# Side-chain chemistry of a minibinder against the ChpT C-terminal domain

A binder at this site must complement both a helical surface, where nonpolar side chains lie among charged and polar ones, and the backbone of an adjoining strand. The target is a histidine phosphotransferase ChpT C-terminal domain-containing protein from Paracoccaceae, and the binder has 76 residues. None of these binders has been made or assayed; all structures and binding outcomes are computed.

Target sequence: MYQDRQDLTALIGSRICHDLISPLGAISNGLELLVMSGLAQTPEMDLIAQSIENANSKIRFFRVAYGKASKGATLARGEIASILDDYFRGARLSVVWHPMHELQRREVKLAFLAIQCLESSLP

Starting binder: MRDDDDDDDDEIFISLIGELVKEASGDERLARDLVKFVDSAIVEKLSGNSSAEDAVDDFDENFSVFFPGARVRLKR

The two are predicted to dock like this:
Amino acid sequence: MYQDRQDLTALIGSRICHDLISPLGAISNGLELLVMSGLAQTPEMDLIAQSIENANSKIRFFRVAYGKASKGATLARGEIASILDDYFRGARLSVVWHPMHELQRREVKLAFLAIQCLESSLP
Amino acid sequence: MRDDDDDDDDEIFISLIGELVKEASGDERLARDLVKFVDSAIVEKLSGNSSAEDAVDDFDENFSVFFPGARVRLKR
Repeated sequence: MYQDRQDLTALIGSRICHDLISPLGAISNGLELLVMSGLAQTPEMDLIAQSIENANSKIRFFRVAYGKASKGATLARGEIASILDDYFRGARLSVVWHPMHELQRREVKLAFLAIQCLESSLP
Repeated sequence: MRDDDDDDDDEIFISLIGELVKEASGDERLARDLVKFVDSAIVEKLSGNSSAEDAVDDFDENFSVFFPGARVRLKR
């Protein structure tokens, strides 16, 4: 029962994640320029920076979990580990991804979706 | 009664199960292995009967078999 168009949800997910990368990058760059211009570091600026980093880490994770996983596409072990480390830095879960061979993107998508099922089920 | 948050969490959980099933249907090997995760996750969520520690431990046992070298822990 496979059809070329069954991936509409994944394409929408890829589109949303892609379209959010640019404005978050612009905010990140703007904050960096303020710091370089000598503006004093404040707890409020630290919160904004942390929020941007959290948003970026979520987009990286969601792009894999919900985006299109083209047949044959792969992800390097280091990239998988980096995405997981960043996504779970402030979370209740810790995920350790030791180096293994690269995985197909569909396999990584399954792993990320399974982990999110666990997150959603926690009391 | 945290029902609004619980209802949203339930919808997210069901959609995640749906995505897992959809993705696995394109790979018969993954479909067989996914049944183990889906059965465990569905029973846990619908029963509401496990501590977070038990849920994470059960998940980690199955997950590490499926993805050797990957471990999931509940932070202390």

Mutations are always in the binder. Each design is built from, and compared with, the best one so far, called the reference.

## Ala52Phe, Val56Ile and Val72Ala

As a variant of the reference, Ala52Phe/Val56Ile/Val72Ala is a weaker predicted binder. In the third helix, Phe52 adds contact with target Arg92 and Leu122, but Ile56 loses target Leu118. On the binder's strand, Ala72 gives up valine's packing against target Leu93 and Val95. These nonpolar losses may outweigh the gain.

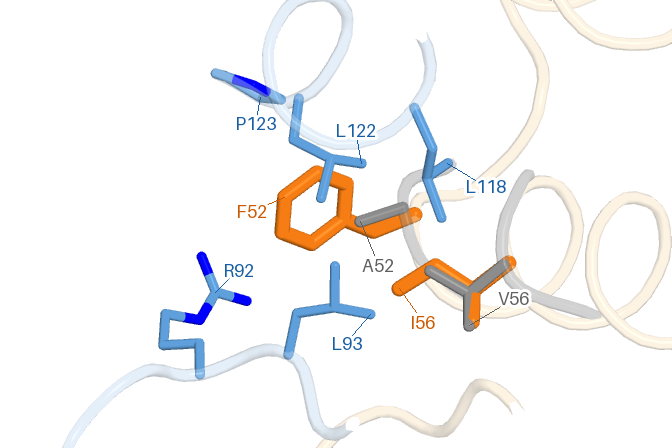
Val56Ile and Ala52Phe near target Arg92, Leu93, Leu118, Leu122 and Pro123, with old side chains gray, new ones orange and target residues blue. Only one of the repeated predictions is pictured each time, with dashes for its possible hydrogen bonds; a bond that most other predictions lack is treated as absent in the text.

## Phe59His and Ala70Ser

Benchmarked against the reference, Phe59His/Ala70Ser ranks far lower for predicted binding. No reliable pose emerges. In the reference, Phe59 covers target Ala114, Ile115 and Leu118, and Ala70 rests on target Trp97, so both mutations plausibly put polar groups where burial is costly.

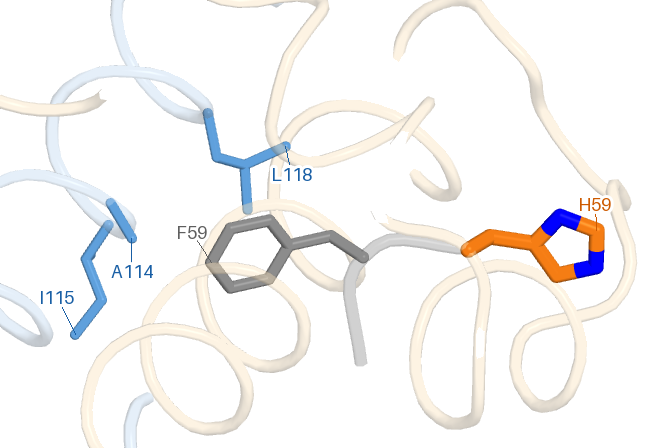
Phe59His, overlaid on the earlier pose, with target Ala114, Ile115 and Leu118.

## Phe13Asp, Ala55Leu and Arg73Asn

Should the binder carry Phe13Asp, Ala55Leu and Arg73Asn, its predicted affinity holds roughly steady. The pose shifts, and first-helix Asp13 loses phenylalanine's packing on target Cys117 and Ser120, perhaps offset by new contacts from binder Ile14 and Ile17. Leu55 stays peripheral, while Asn73 keeps the backbone hydrogen bond to target Ser94.

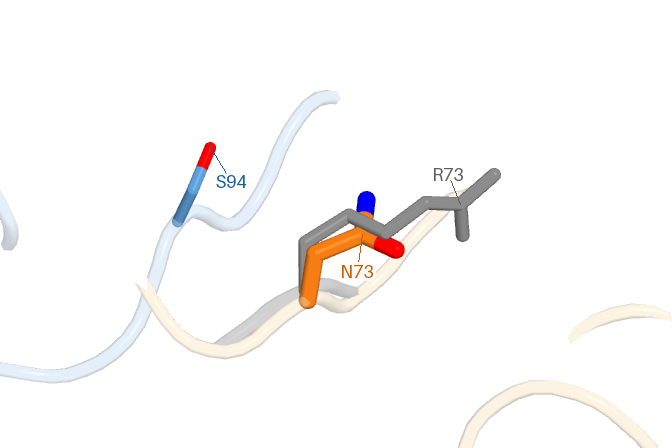
Arg73Asn beside target Ser94.

## Gly26Glu and Lys45Ala

If Gly26Glu and Lys45Ala were made, predicted binding would be essentially untouched. Loop residue Glu26 gains a salt bridge to target Arg106, while second-helix Ala45 loses lysine's hydrogen bond to the target Ser120 backbone. The effects may cancel, or both may be small.

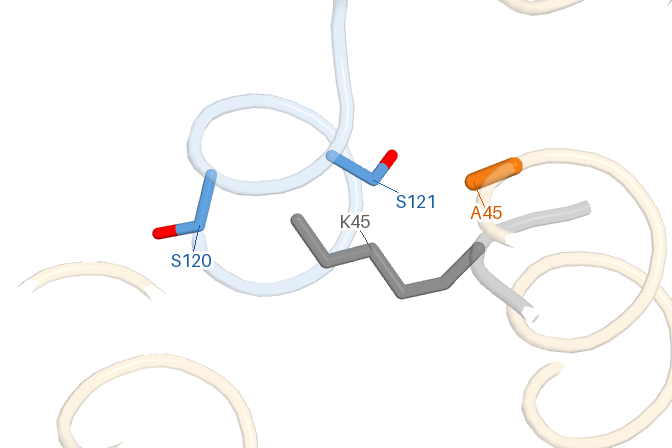
Lys45Ala beside target Ser120 and Ser121.

## Leu20Asp, Arg71Ala and Leu74Glu

By the model's reckoning, Leu20Asp/Arg71Ala/Leu74Glu binds more weakly than the reference. In a shifted pose, Asp20 and Glu74 form salt bridges with target Lys109 and Arg92, respectively, and Ala71 keeps its backbone bond. These ion pairs apparently cannot replace Leu20's lost packing on target Leu113, Ala114 and Cys117.

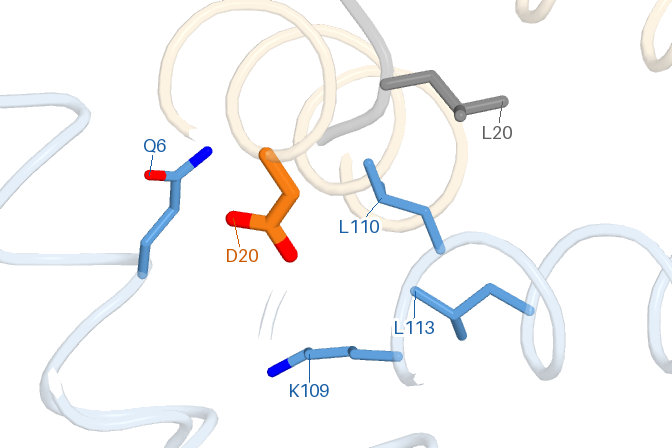
Leu20Asp, with the old binder overlaid on the new pose, near target Lys109, Leu110 and Leu113.

## Ala24Val and Ala52Leu

As a variant of the reference, Ala24Val/Ala52Leu is predicted to be about equally effective. Val24 gains packing on target Lys109 and Leu110, and Leu52 reaches target Leu122. However, the pose moves and binder Glu23 loses its salt bridge to target Lys109, possibly cancelling the benefit.

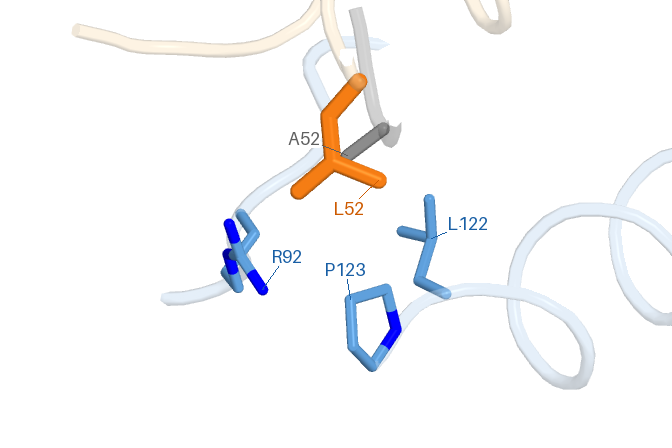
Ala52Leu near target Arg92, Leu122 and Pro123.

## Lys45Ala and Arg71Val

Benchmarked against the reference, Lys45Ala/Arg71Val ranks about equally for predicted binding. Ala45 still touches target Ser121, and Val71 retains the backbone bond to target Val96, which needs no particular side chain. Lysine's hydrogen bond to target Ser120 again appears dispensable.

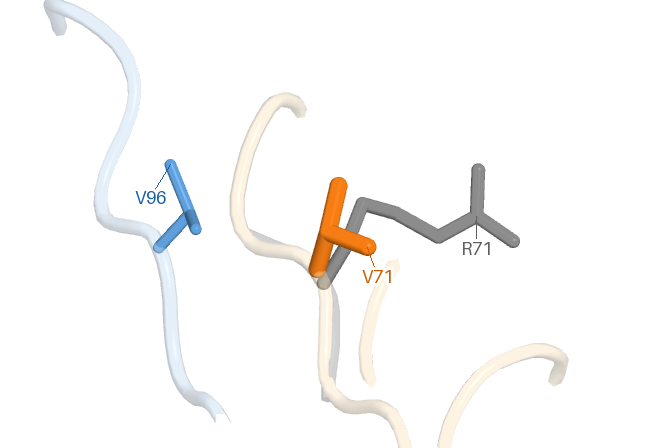
Arg71Val beside target Val96.

## Glu23Leu, Phe63Leu and Ala70Ser

Should the binder carry Glu23Leu, Phe63Leu and Ala70Ser, its predicted affinity falls. Leu23 cannot preserve glutamate's salt bridges to target Arg106 and Lys109, and Leu63 loses the ring's contacts with target Trp97, Ala111 and Ile115. Ser70 trades packing on Trp97 for a hydrogen bond to the target His98 backbone, which binder Gly69 releases. Any of these could contribute.

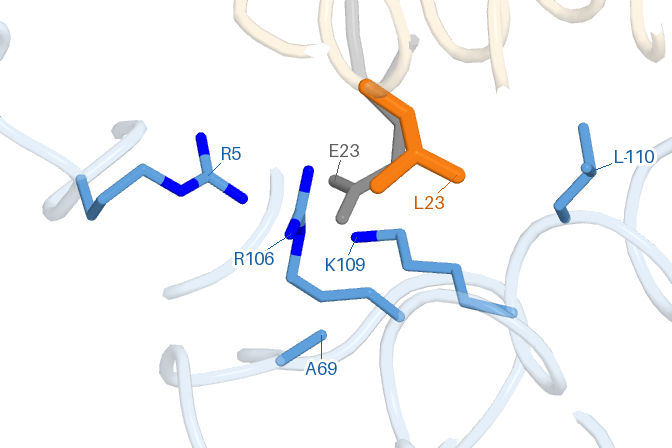
Glu23Leu near target Arg106, Lys109 and Leu110.

## Lys45Ala, Ser50Ala and Phe63Gln

If Lys45Ala, Ser50Ala and Phe63Gln were made, predicted binding would be severely compromised. The complex cannot be placed with confidence. Lys45Ala is tolerated in earlier designs and Ser50 only grazes target Pro123, so suspicion falls on a polar amide replacing Phe63 against the target's hydrophobic surface.

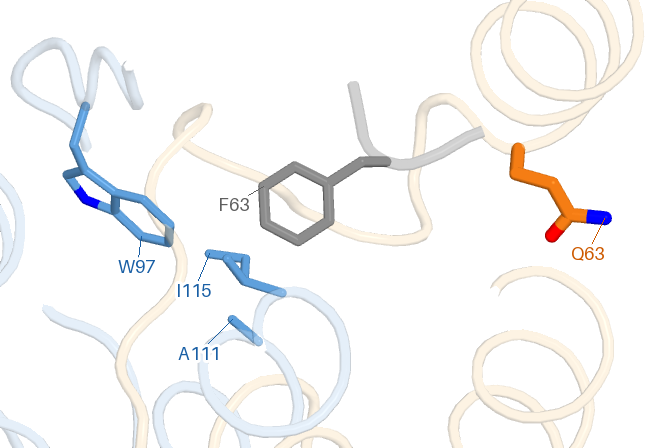
Phe63Gln, overlaid on the earlier pose, with target Trp97, Ala111 and Ile115.

## Lys45Leu, Arg71Phe and Arg73Lys

By the model's reckoning, Lys45Leu/Arg71Phe/Arg73Lys binds more strongly than the reference. Leu45 exchanges lysine's hydrogen bond for packing that extends to target Leu122, while Phe71 and Lys73 preserve the strand pairing. Binder Val38 also gains target Ala114 and Cys117. Added nonpolar burial is a plausible cause, although no mutation is isolated. All three carry forward into the new reference.

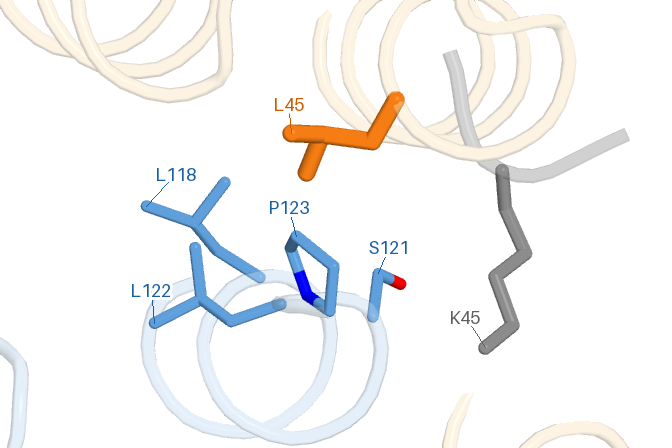
Lys45Leu, with the old binder overlaid on the new pose, near target Leu118, Ser121, Leu122 and Pro123.

## Pro68Leu, Ala70Pro and Lys73Arg

As a variant of the reference, Pro68Leu/Ala70Pro/Lys73Arg is a far weaker predicted binder. It has no dependable pose. Arg73 merely restores the starting residue, but Pro68 and Ala70 both meet target Trp97 in the reference. Moving a proline from the loop into the strand could distort the pairing backbone.

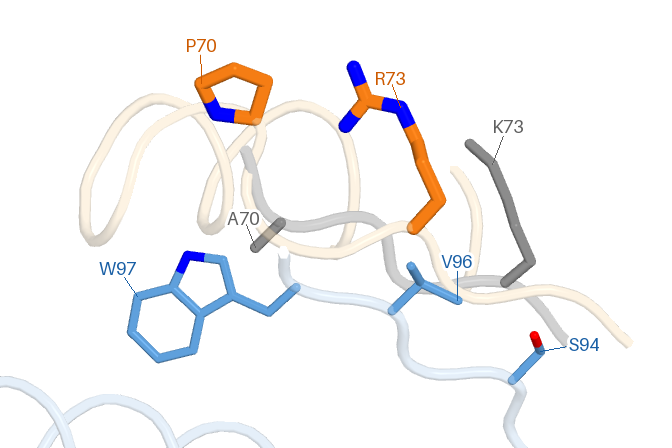
Lys73Arg and Ala70Pro, overlaid on the earlier pose, with target Ser94, Val96 and Trp97.

## Arg2Phe, Glu23Ile and Val38Asp

Benchmarked against the reference, Arg2Phe/Glu23Ile/Val38Asp ranks far lower for predicted binding. Position 2 makes no lasting contact either way. Ile23 forfeits the salt bridges to target Arg106 and Lys109, and Asp38 abandons target Ala114 and Cys117, a patch probably ill suited to a carboxylate.

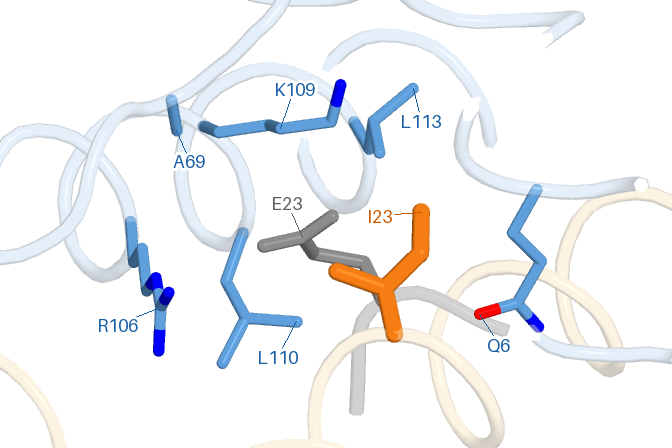
Glu23Ile near target Arg106, Lys109, Leu110 and Leu113.

## Leu16Ile and Leu74Phe

Should the binder carry Leu16Ile and Leu74Phe, its predicted affinity rises. First-helix Ile16 keeps target Gln116 and exchanges target Tyr66 for Cys117. Phe74 retains leucine's partners, target Arg92 and Leu122, perhaps covering them more fully with its ring. Credit cannot be divided, and both mutations enter the new reference.

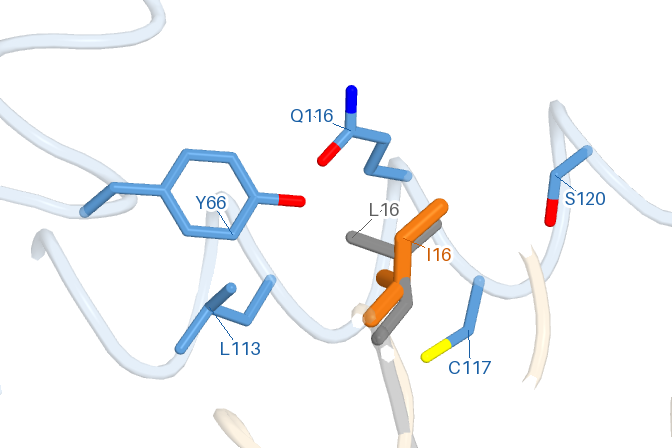
Leu16Ile near target Tyr66, Gln116 and Cys117.

## Gly26Glu and Ala70Val

If Gly26Glu and Ala70Val were made, predicted binding would be compromised. Glu26 finds no stable partner this time, and Val70 touches target Trp97 as alanine does. The contacts do not explain the decline, though valine's branching might fit poorly here.

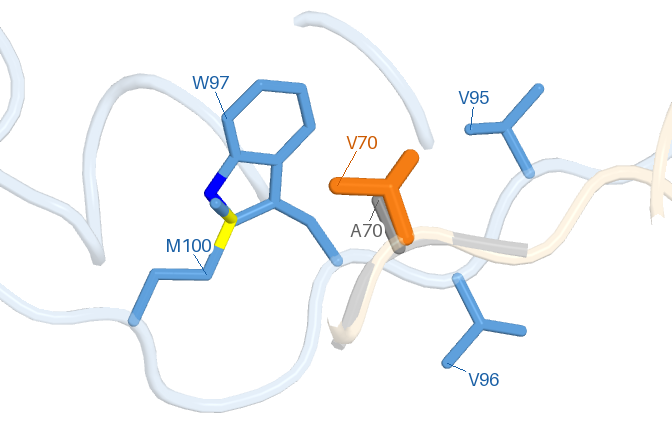
Ala70Val near target Val95, Val96 and Trp97.

## Val38Ala, Ala70Val and Phe71Val

By the model's reckoning, Val38Ala/Ala70Val/Phe71Val binds far more weakly than the reference. Ala38 loses target Ala114, Val70 extends to target Pro99, and Val71 keeps its backbone bond. Binder Val72 also leaves target Leu93, suggesting looser packing along the strand as well as the second helix.

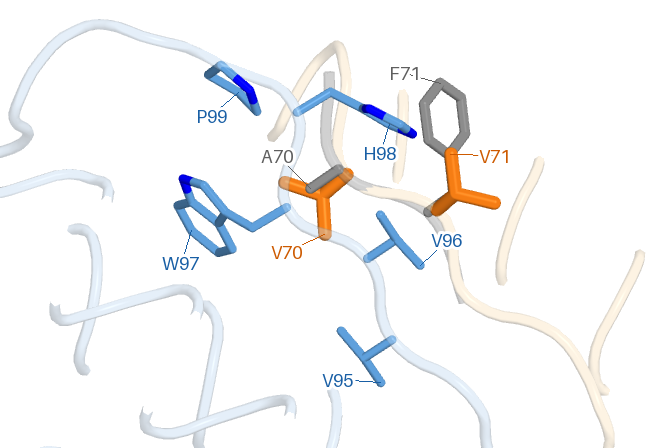
Phe71Val and Ala70Val near target Val96, Trp97 and Pro99.

## Ile16Asp, Glu23Gln and Ala70Leu

As a variant of the reference, Ile16Asp/Glu23Gln/Ala70Leu is a weaker predicted binder. Asp16 leaves target Gln116 and Cys117, and neutral Gln23 loses both salt bridges despite its glutamate-like shape. Leu70 adds target Ile115, apparently too little to offset the first helix's losses.

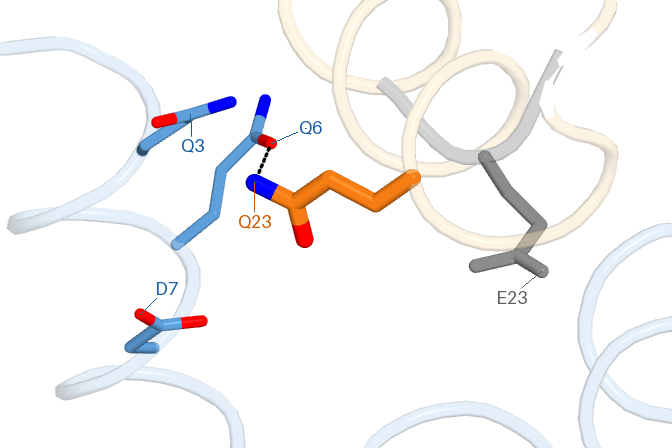
Glu23Gln, with the old binder overlaid on the new pose, near target Gln3, Gln6 and Asp7.

## Glu19Gln and Ala70Val

Benchmarked against the reference, Glu19Gln/Ala70Val ranks lower for predicted binding. Gln19 keeps its packing on target Tyr66 and Leu113 but loses the salt bridge to target Lys109. Because Val70, again touching target Trp97 and Pro99, recurs in weaker designs, the lost charge cannot be singled out.

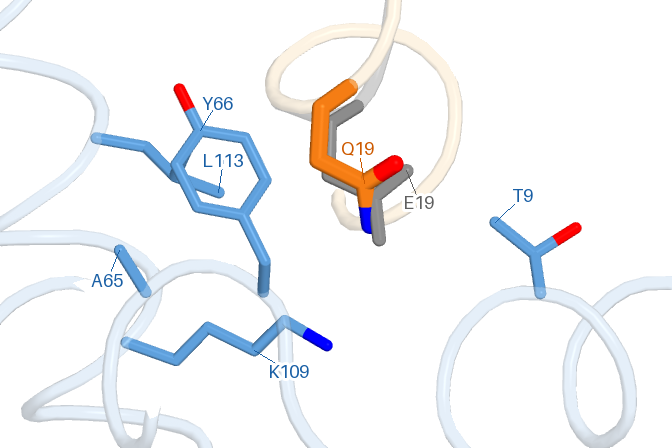
Glu19Gln near target Tyr66, Lys109 and Leu113.

## Val21Ile and Phe63Leu

Should the binder carry Val21Ile and Phe63Leu, its predicted affinity falls sharply. Position 21 has no persistent target contact before or after, whereas Leu63 keeps target Ile115 but loses Ala111. Hydrophobicity alone thus seems insufficient at 63, although an indirect effect of Ile21 remains possible.

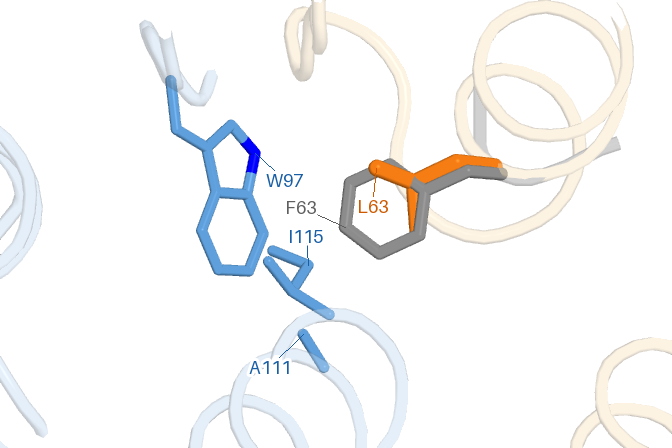
Phe63Leu near target Trp97, Ala111 and Ile115.

## The resulting binder

The best design combines Leu16Ile, Lys45Leu, Arg71Phe, Arg73Lys and Leu74Phe. Its interface is confidently modelled, and its predicted binding far exceeds that of the starting binder.

Final sequence: MRDDDDDDDDEIFISIIGELVKEASGDERLARDLVKFVDSAIVELLSGNSSAEDAVDDFDENFSVFFPGAFVKFKR

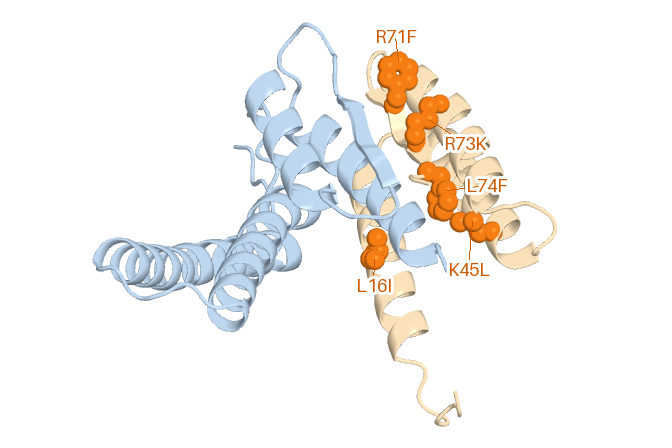
The final complex, with the target pale blue, the binder pale orange and side chains that differ from the start as orange spheres.

## What the target asks of a binder

Since mutations come in groups, preferences at single positions remain inferences. The predictions favor nonpolar coverage of the target helix spanning Leu110 to Leu118, supplied by binder Leu20, Val38, Phe59 and Phe63. They also favor Ile16 near target Cys117, and Leu45 and Phe74 against target Leu122. Beside this core, binder Glu23, and less certainly Glu19, suit the target's basic Arg106 and Lys109 region.

Along the strand, binder positions 71 and 73 pair with target Val96 and Ser94 through the backbone and accept varied side chains. Position 70 appears to need a small nonpolar residue against target Trp97, as every design replacing its alanine fares worse. The predictions disfavor polar groups in the core, smaller side chains at binder positions 38, 63 and 72, removal of Glu23's charge, and new salt bridges bought at the expense of hydrophobic packing.